Mutating a nanobody against a DUF465 protein

The target is a DUF465 domain-containing protein from Acidobacteriota: MMREPMVQEGFEISPRFRRSIEERIARLEEGADFDEAQLQFLTDQDHIRRQVRLVAVERAEALRMRLFLDRAGTRLPRPLIALDKKIS

The starting nanobody, numbered sequentially along its chain: QVQLVESGGGLVQPGGSLRLSCAASRSLSSFITMGWYRQAPGKERESVASHDTRGFALYADSVKGRFTISRDNAKNTVYLQMNSLKPEDTAVYYCTTIDRETGERSWGQGTQVTVSS

In silico complex, binder last:
Amino acid sequence: MMREPMVQEGFEISPRFRRSIEERIARLEEGADFDEAQLQFLTDQDHIRRQVRLVAVERAEALRMRLFLDRAGTRLPRPLIALDKKIS
Amino acid sequence: QVQLVESGGGLVQPGGSLRLSCAASRSLSSFITMGWYRQAPGKERESVASHDTRGFALYADSVKGRFTISRDNAKNTVYLQMNSLKPEDTAVYYCTTIDRETGERSWGQGTQVTVSS
Repeated sequence: MMREPMVQEGFEISPRFRRSIEERIARLEEGADFDEAQLQFLTDQDHIRRQVRLVAVERAEALRMRLFLDRAGTRLPRPLIALDKKIS
Repeated sequence: QVQLVESGGGLVQPGGSLRLSCAASRSLSSFITMGWYRQAPGKERESVASHDTRGFALYADSVKGRFTISRDNAKNTVYLQMNSLKPEDTAVYYCTTIDRETGERSWGQGTQVTVSS
């Protein structure tokens, strides 16, 4: 198990990991959309407040993940041709 | 608190149309939900239509295809276009919003819609 370094500008992730984050973002946003749609039918004010908070949390988490993806590069296996110049 | 002022109600014959307006005292971006409820005499208040922050509309089954909710963000106004009106649509119609940050629901004063020959 590799210990992750501290995040810096220009870090990279695998394409498989990128897709997994994209899938989680989609689930969070779909859940938030559903939870927001239910607000119209709620009558209990304490329940409404909790639901509004839930929607805000779900959307904020999705946004943080989108910002993470915007900063991340895509790590690909080094082509043998390109890397042979640097092996010594 | 937000002030919500409805207008556009009245008496109309079956099959007729009305457009309700709801002017809000704040930007519509302040609300996570804005929409319309109605209450007929002797009945519970029920949801009619709503707009969410993405611009999607939800409708009660009884009004689908006949009513359209819309908004004008520049005028802080929400509309309900009601077509093909039936006597069963007779009710007081209320504008309602939920504050995006506090979760507080607010109500307008209501506007009477009467569908009768």

All structures and binding effects here are model predictions, and experiments might show something different.

1. What does Asp52Gly+Asp99Ser do to the starting nanobody? Asp52 in CDR2 rests against the target's Glu36, while Asp99 in CDR3 only brushes its Val52. This candidate is more likely to bind, by the model, and becomes the current lead. Gly52 and Ser99 make little contact, but the binder's Arg54 gains a salt bridge to target Glu29. Removing an acid from beside Glu36 probably relieves repulsion, though neither mutation is tested alone.

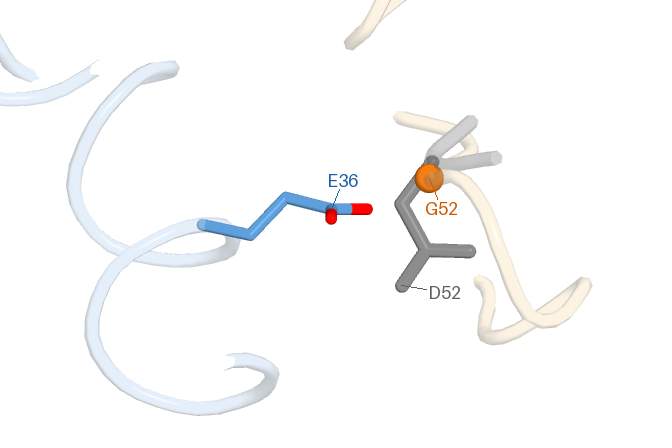
Asp52Gly beside target Glu36, with the old side chain gray, the new one orange and target residues blue. These views use one predicted model apiece and draw its polar contacts as dashes; a bond that most other predictions lack is treated as absent in the text.

2. How does the lead take Ile32Tyr+Ser50His? Ile32 in CDR1 sits against the target's Glu36, Leu39, Val52 and Val55, and Ser50 in CDR2 hydrogen-bonds to its Gln40. The pair is predicted to be highly deleterious. The model cannot place this binder reliably, so crowding by the larger rings is only a guess.

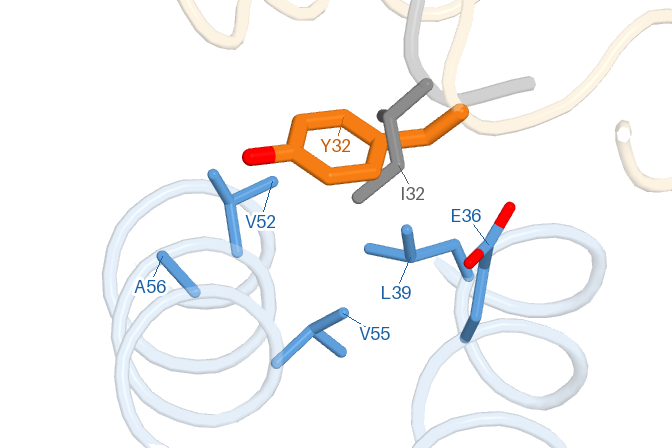
Ile32Tyr with target Glu36, Leu39, Val52, Val55 and Ala56.

3. What about Ser50Asn alone? It replaces the hydroxyl that bonds to the target's Gln40 with an amide. The mutation is predicted to be neutral and is not kept. Asn50 still touches Gln40 without the hydrogen bond, suggesting that this bond is dispensable in this lead.

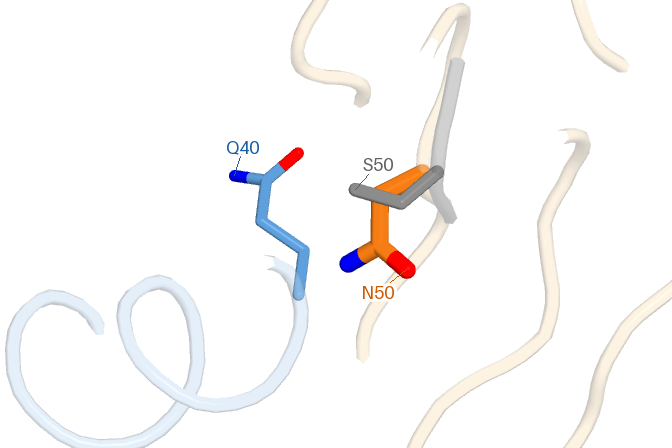
Ser50Asn next to target Gln40.

4. What comes of Ser50Lys+Thr53Gln? Ser50 bonds to the target's Gln40, and Thr53, also in CDR2, bonds to its Glu36 through both backbone and side chain. Together these mutations are expected to hurt badly. No dependable complex emerges; the longer side chains may not fit, but the blame cannot be divided.

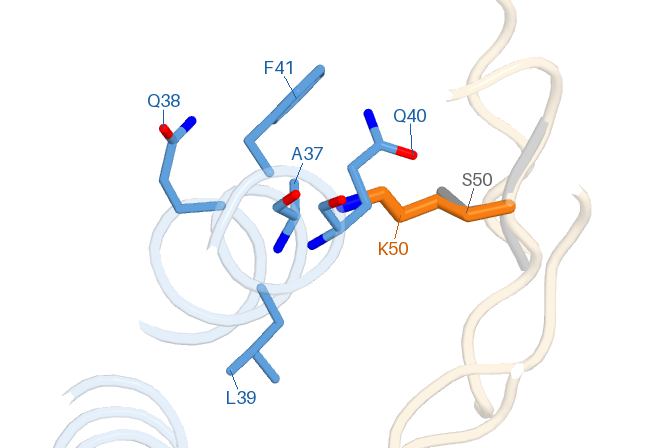
Ser50Lys laid onto the earlier design's pose, with target Ala37 through Phe41.

5. What happens with Thr33Val? Thr33 in CDR1 leans on the target's Leu39, and valine exchanges its hydroxyl for a methyl. This is predicted to be beneficial, and the candidate becomes the current lead. Val33 contacts target Glu36, Ala37, Leu39 and Gln40, so a nonpolar group of similar size seems to nestle better against the helix. The binder's Ser47 and Ser50 also gain hydrogen bonds to the target backbone, at Gln40 and Ala37 respectively.

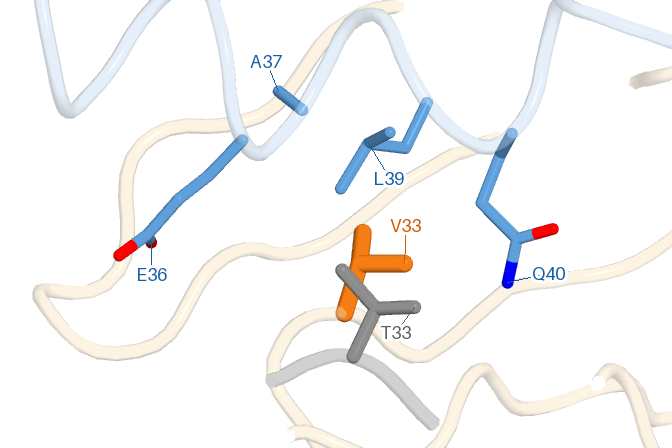
Thr33Val with target Glu36, Ala37, Leu39 and Gln40.

6. Where does Leu58Thr+Gly103Leu take the design? Leu58 in CDR2 covers the target's Phe34, Ala37, Gln38 and Phe41, while Gly103 in CDR3 makes a backbone hydrogen bond to its Gln45. By the model, this candidate is far less likely to bind. Thr58 merely grazes Ala37, whereas Leu103 keeps the bond and reaches target Arg49 and Val52. Lost hydrophobic contact at 58, added bulk at 103 or both could be responsible.

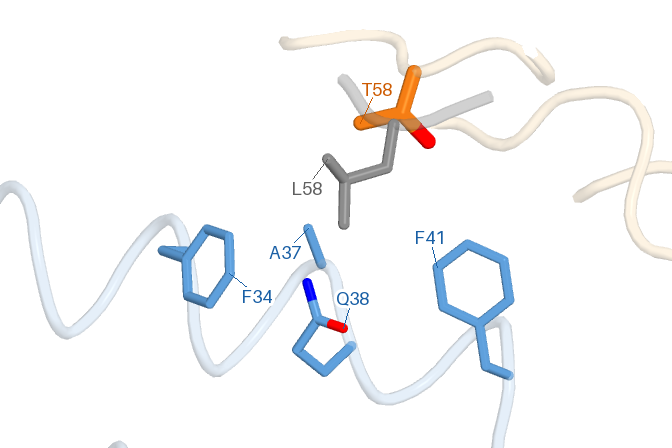
Leu58Thr with target Phe34, Ala37, Gln38 and Phe41.

7. How does Ile32Tyr fare by itself? Ile32 lies on the largely nonpolar patch formed by the target's Leu39, Val52 and Val55, and also touches Glu36. The mutation is predicted to be very harmful. Tyr32 meets the same residues, but the new backbone bonds from the binder's Ser47 and Ser50 disappear. The ring may be too large to let its neighbors settle.

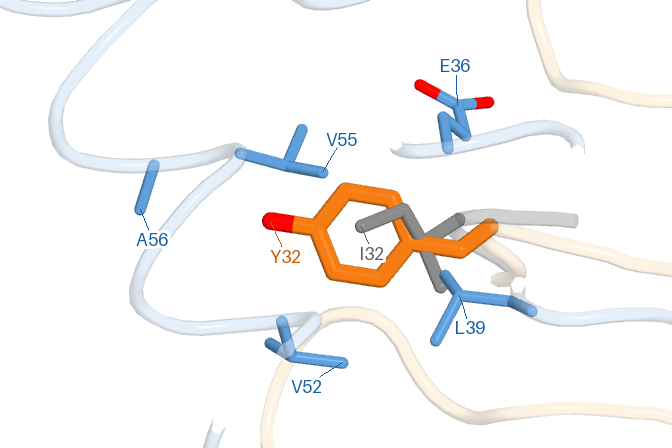
Ile32Tyr among target Glu36, Leu39, Val52, Val55 and Ala56.

8. What difference does Ser50Thr make? In the current lead, Ser50 bonds to the backbone of the target's Ala37 and touches Gln40. The added methyl is expected to hurt a great deal. Thr50 bonds to Gln40 instead, and the binder's Val33 and Tyr37 lose their packing against that residue. Since unbranched asparagine was tolerated in the earlier lead, branching close to the backbone may be the trouble.

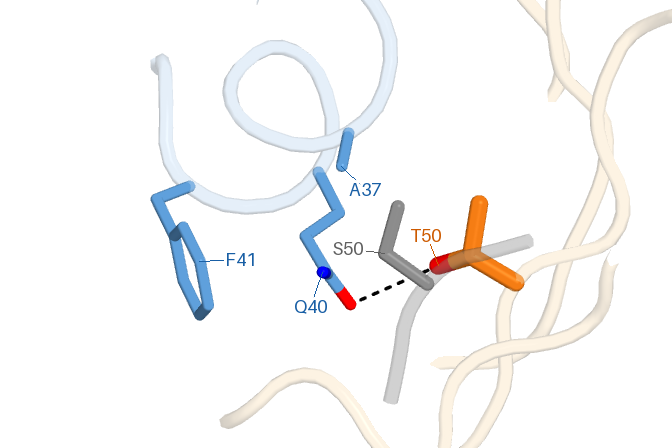
Ser50Thr with target Ala37, Gln40 and Phe41.

9. What is the effect of Thr53Asp+Leu58Ala? Thr53 hydrogen-bonds to the target's Glu36, and Leu58 lies against the patch around its Phe34 and Phe41. The combination is predicted to be deleterious. Asp53 keeps only the backbone bond, and Ala58 has no lasting contact. An acid in place of a hydrogen-bond donor near Glu36 and an uncovered hydrophobic patch are both plausible costs.

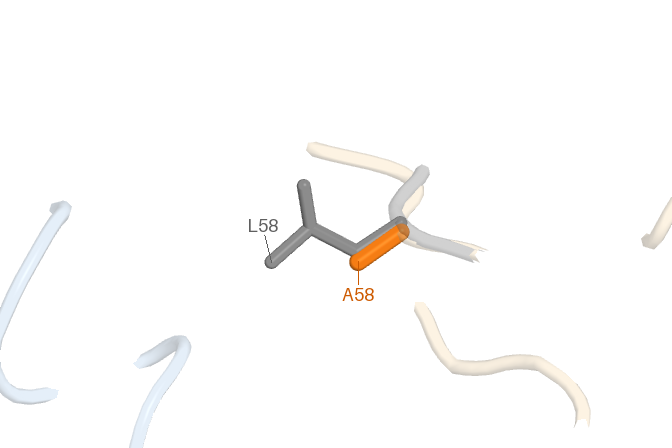
Leu58Ala, with the old binder laid onto the new pose and no target residue near enough to draw.

10. What does Gly52Asn bring? Gly52 hardly reaches the target's Glu36, and asparagine has roughly the original aspartate's shape without its charge. The model makes this candidate less likely to bind. Asn52 presses against Glu36, and the Ser47 and Ser50 bonds to the target backbone are lost despite new contacts from CDR3. Position 52 may therefore need space or glycine's flexibility, beyond simply being uncharged.

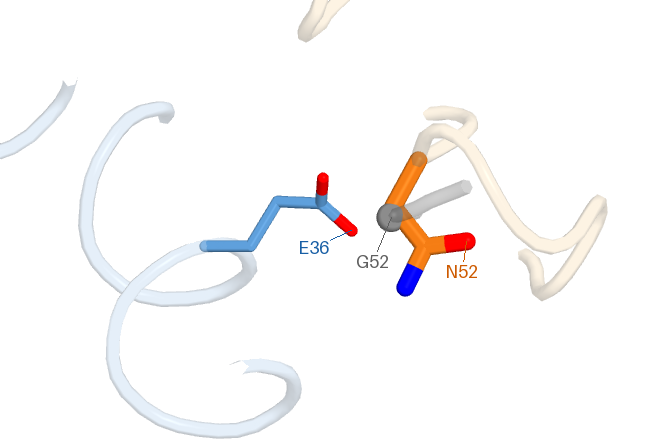
Gly52Asn beside target Glu36.

11. How does Thr53Leu+Thr97Gln compare with the lead? Thr53 offers its hydroxyl to the target's Glu36, while Thr97 in CDR3 only skims its Gln40. These mutations are predicted to be harmful. Leu53 retains just the backbone bond, Gln97 finds no steady partner, and the binder's Val33 slips off target Leu39 and Gln40. The missing hydroxyl may contribute, but it is not isolated here.

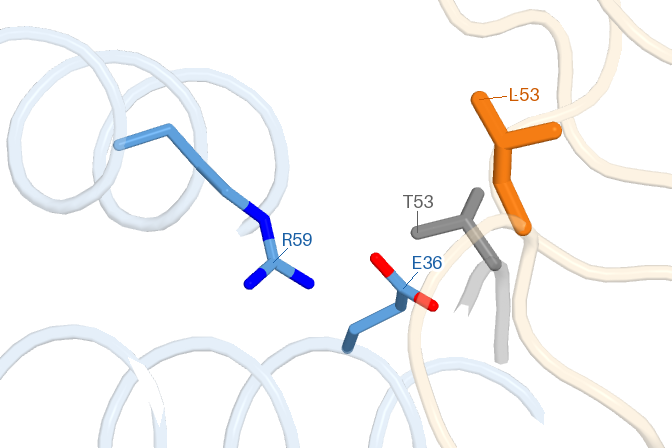
Thr53Leu with target Glu36 and Arg59.

12. What follows from Gly103Ser? Gly103 holds the target's Gln45 through its backbone alone. Adding this small side chain is expected to hurt. Ser103 keeps the bond and, like leucine earlier, touches target Arg49 and Val52. More contact need not mean a better fit: a side chain here may push the loop outward or restrict a turn that suits glycine.

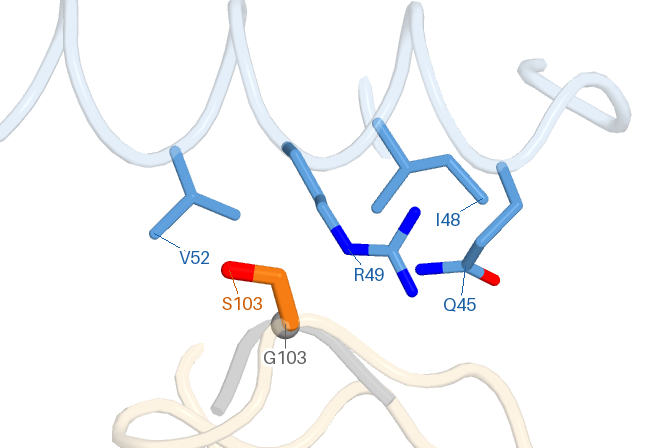
Gly103Ser with target Gln45, Ile48, Arg49 and Val52.

13. How does Ser50Ala+Glu104His turn out? Ser50 bonds to the backbone of the target's Ala37, and Glu104 in CDR3 lightly touches its Gln45. This candidate is much less likely to bind, by the model. Ala50 still meets Gln40 but has no hydroxyl for the bond, while His104 stays peripheral. The lost hydroxyl is a reasonable suspect, though the histidine could share the blame.

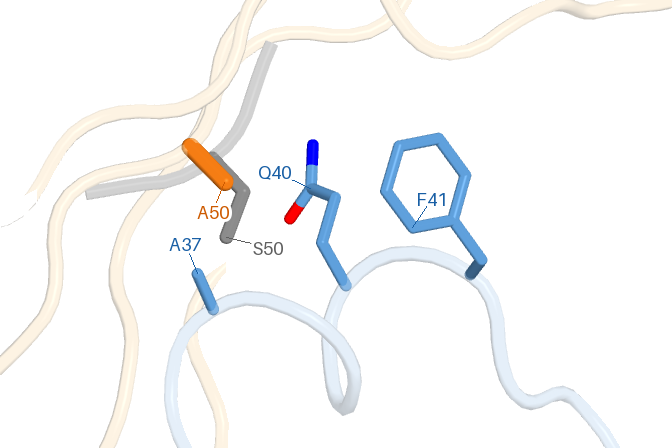
Ser50Ala with target Ala37, Gln40 and Phe41.

14. What happens when Leu58Arg is tried? Leu58 spans the target's Phe34, Ala37, Gln38 and Phe41. Arginine is predicted to be deleterious here. Of those partners it keeps only Ala37. Like the threonine and alanine before it, it leaves both phenylalanines uncovered, which suggests that the patch calls for a sizable hydrophobic side chain.

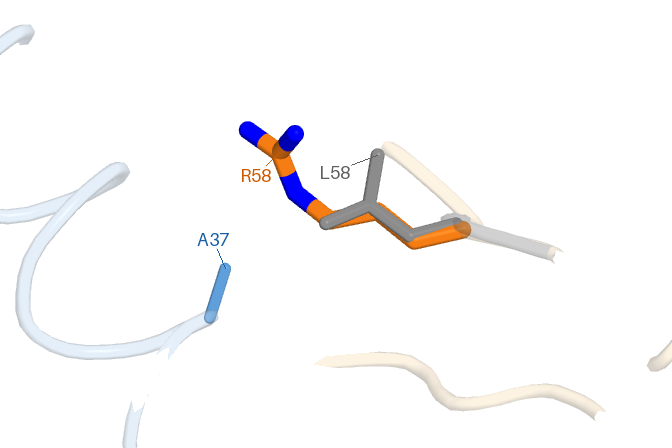
Leu58Arg near target Ala37, with the old binder laid onto the new pose.

15. What does Met34Ala+Thr53Ile do? Met34 in CDR1 just reaches the target's Gln40, and Thr53 bonds to its Glu36. The model expects the pair to hurt. Ala34 makes no steady contact, and Ile53, though branched like threonine, keeps only the backbone bond. The hydroxyl may again be missed, but methionine here usually points into a nanobody's core, so shrinking it could also loosen the fold.

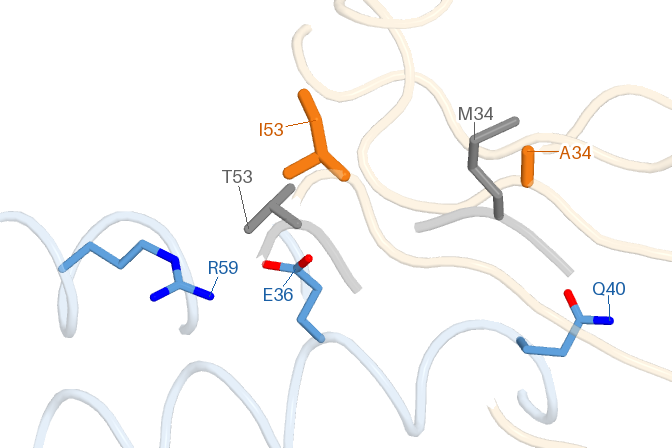
Thr53Ile and Met34Ala with target Glu36, Gln40 and Arg59.

16. What is the result of Glu104Leu? In the current lead, Glu104 has only glancing contact with the target's Gln45. The swap is predicted to be harmful. Leu104 makes the same faint contact, and the Ser47 and Ser50 bonds vanish, as in many unrelated candidates, so the contacts explain little. Glutamate forms a salt bridge with target Arg49 in the starting design, and its charge may still be useful.

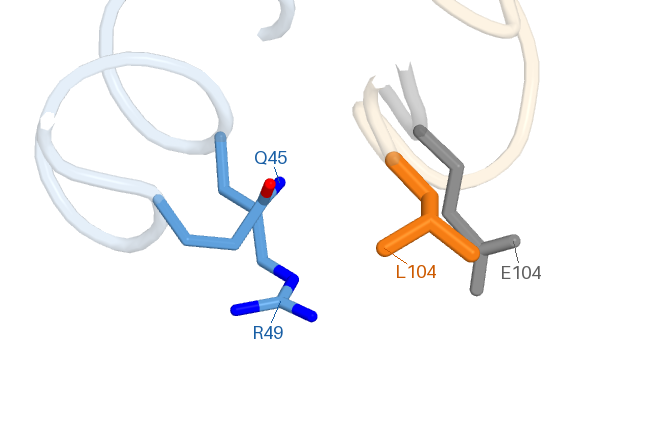
Glu104Leu with target Gln45 and Arg49.

17. How does CDR3 respond to Thr97Gln+Gly103Arg? Thr97 sits at the edge of the target's Gln40, and the Gly103 backbone bonds to its Gln45. The prediction is strongly deleterious, and the model settles on no trustworthy arrangement. Arginine would bring bulk and positive charge near target Arg49, a possible cause, although Gln97 may also play a part.

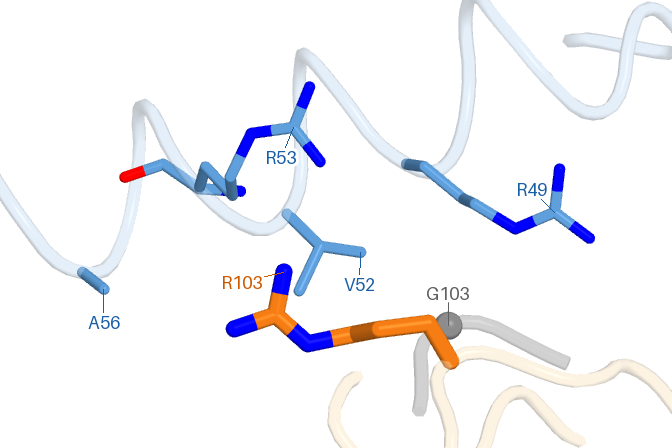
Gly103Arg laid onto the earlier design's pose, with target Arg49, Val52, Arg53 and Ala56.

18. What comes of Tyr59Gly+Thr97Val? Tyr59 in CDR2 brushes the target's Phe41, and Thr97 brushes its Gln40. This candidate is less likely to bind, by the model. Neither new residue stays in touch with the target. Such small contact losses hardly explain the outcome, and the old residues may instead support the binder's own structure.

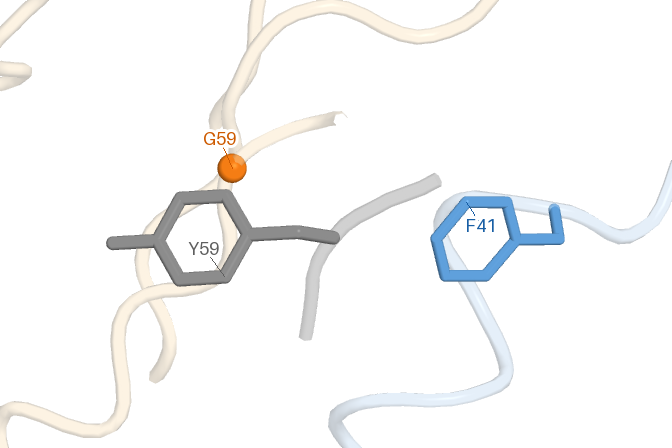
Tyr59Gly near target Phe41.

19. What does Arg54Asp change? Arg54 in CDR2 forms salt bridges with the target's Glu29 and Asp33, but also lies near its like-charged Arg59. Reversing the charge is expected to hurt severely. Asp54 loses the salt bridges and sits close to Asp33, so attraction to the acidic patch apparently matters more than repulsion from Arg59.

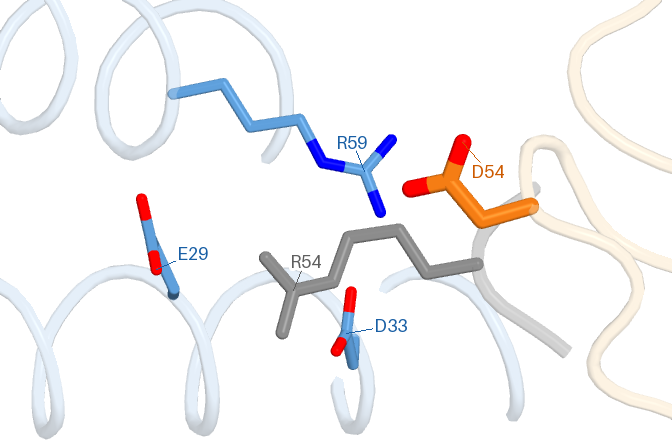
Arg54Asp with target Glu29, Asp33 and Arg59.

The best design is candidate 5, which carries Thr33Val+Asp52Gly+Asp99Ser. It has a confidently modelled interface and is predicted to be far more likely to bind than the starting nanobody.

Its sequence is: QVQLVESGGGLVQPGGSLRLSCAASRSLSSFIVMGWYRQAPGKERESVASHGTRGFALYADSVKGRFTISRDNAKNTVYLQMNSLKPEDTAVYYCTTISRETGERSWGQGTQVTVSS

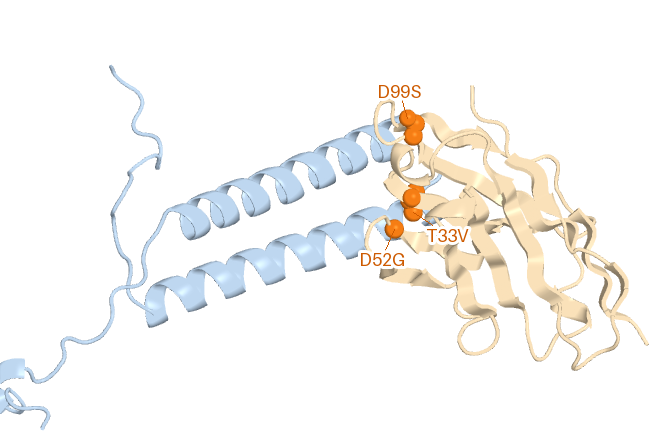
The whole final complex, with the target pale blue, the binder pale orange and the side chains that differ from the start as orange spheres.

For this target, the predictions favor a binder that fits closely along the helix running from Glu29 to Phe41. Nonpolar side chains of moderate size carry much of the interface: binder Ile32 against target Leu39, Val52 and Val55, Val33 against the stretch from Glu36 to Gln40, and Leu58 over Phe34 and Phe41. The helix's acidic residues are best met by a positive charge at binder position 54, facing Glu29 and Asp33, and probably a hydroxyl at 53, facing Glu36.

The predictions also favor glycine at binder positions 52 and 103, serine at 50 for the target's Ala37 backbone, and keeping Glu104. The binder's Tyr37, Ser47, Thr96 and Arg105 hydrogen-bond around target Gln40, and Phe56 and Ile98 add nonpolar contact, though none of these is tested by mutation. The changes to avoid are acids facing the target's acidic patch, a tyrosine ring at binder position 32, branching at 50, a short or charged residue at 58, and side chains in place of those two glycines, even when they add contacts.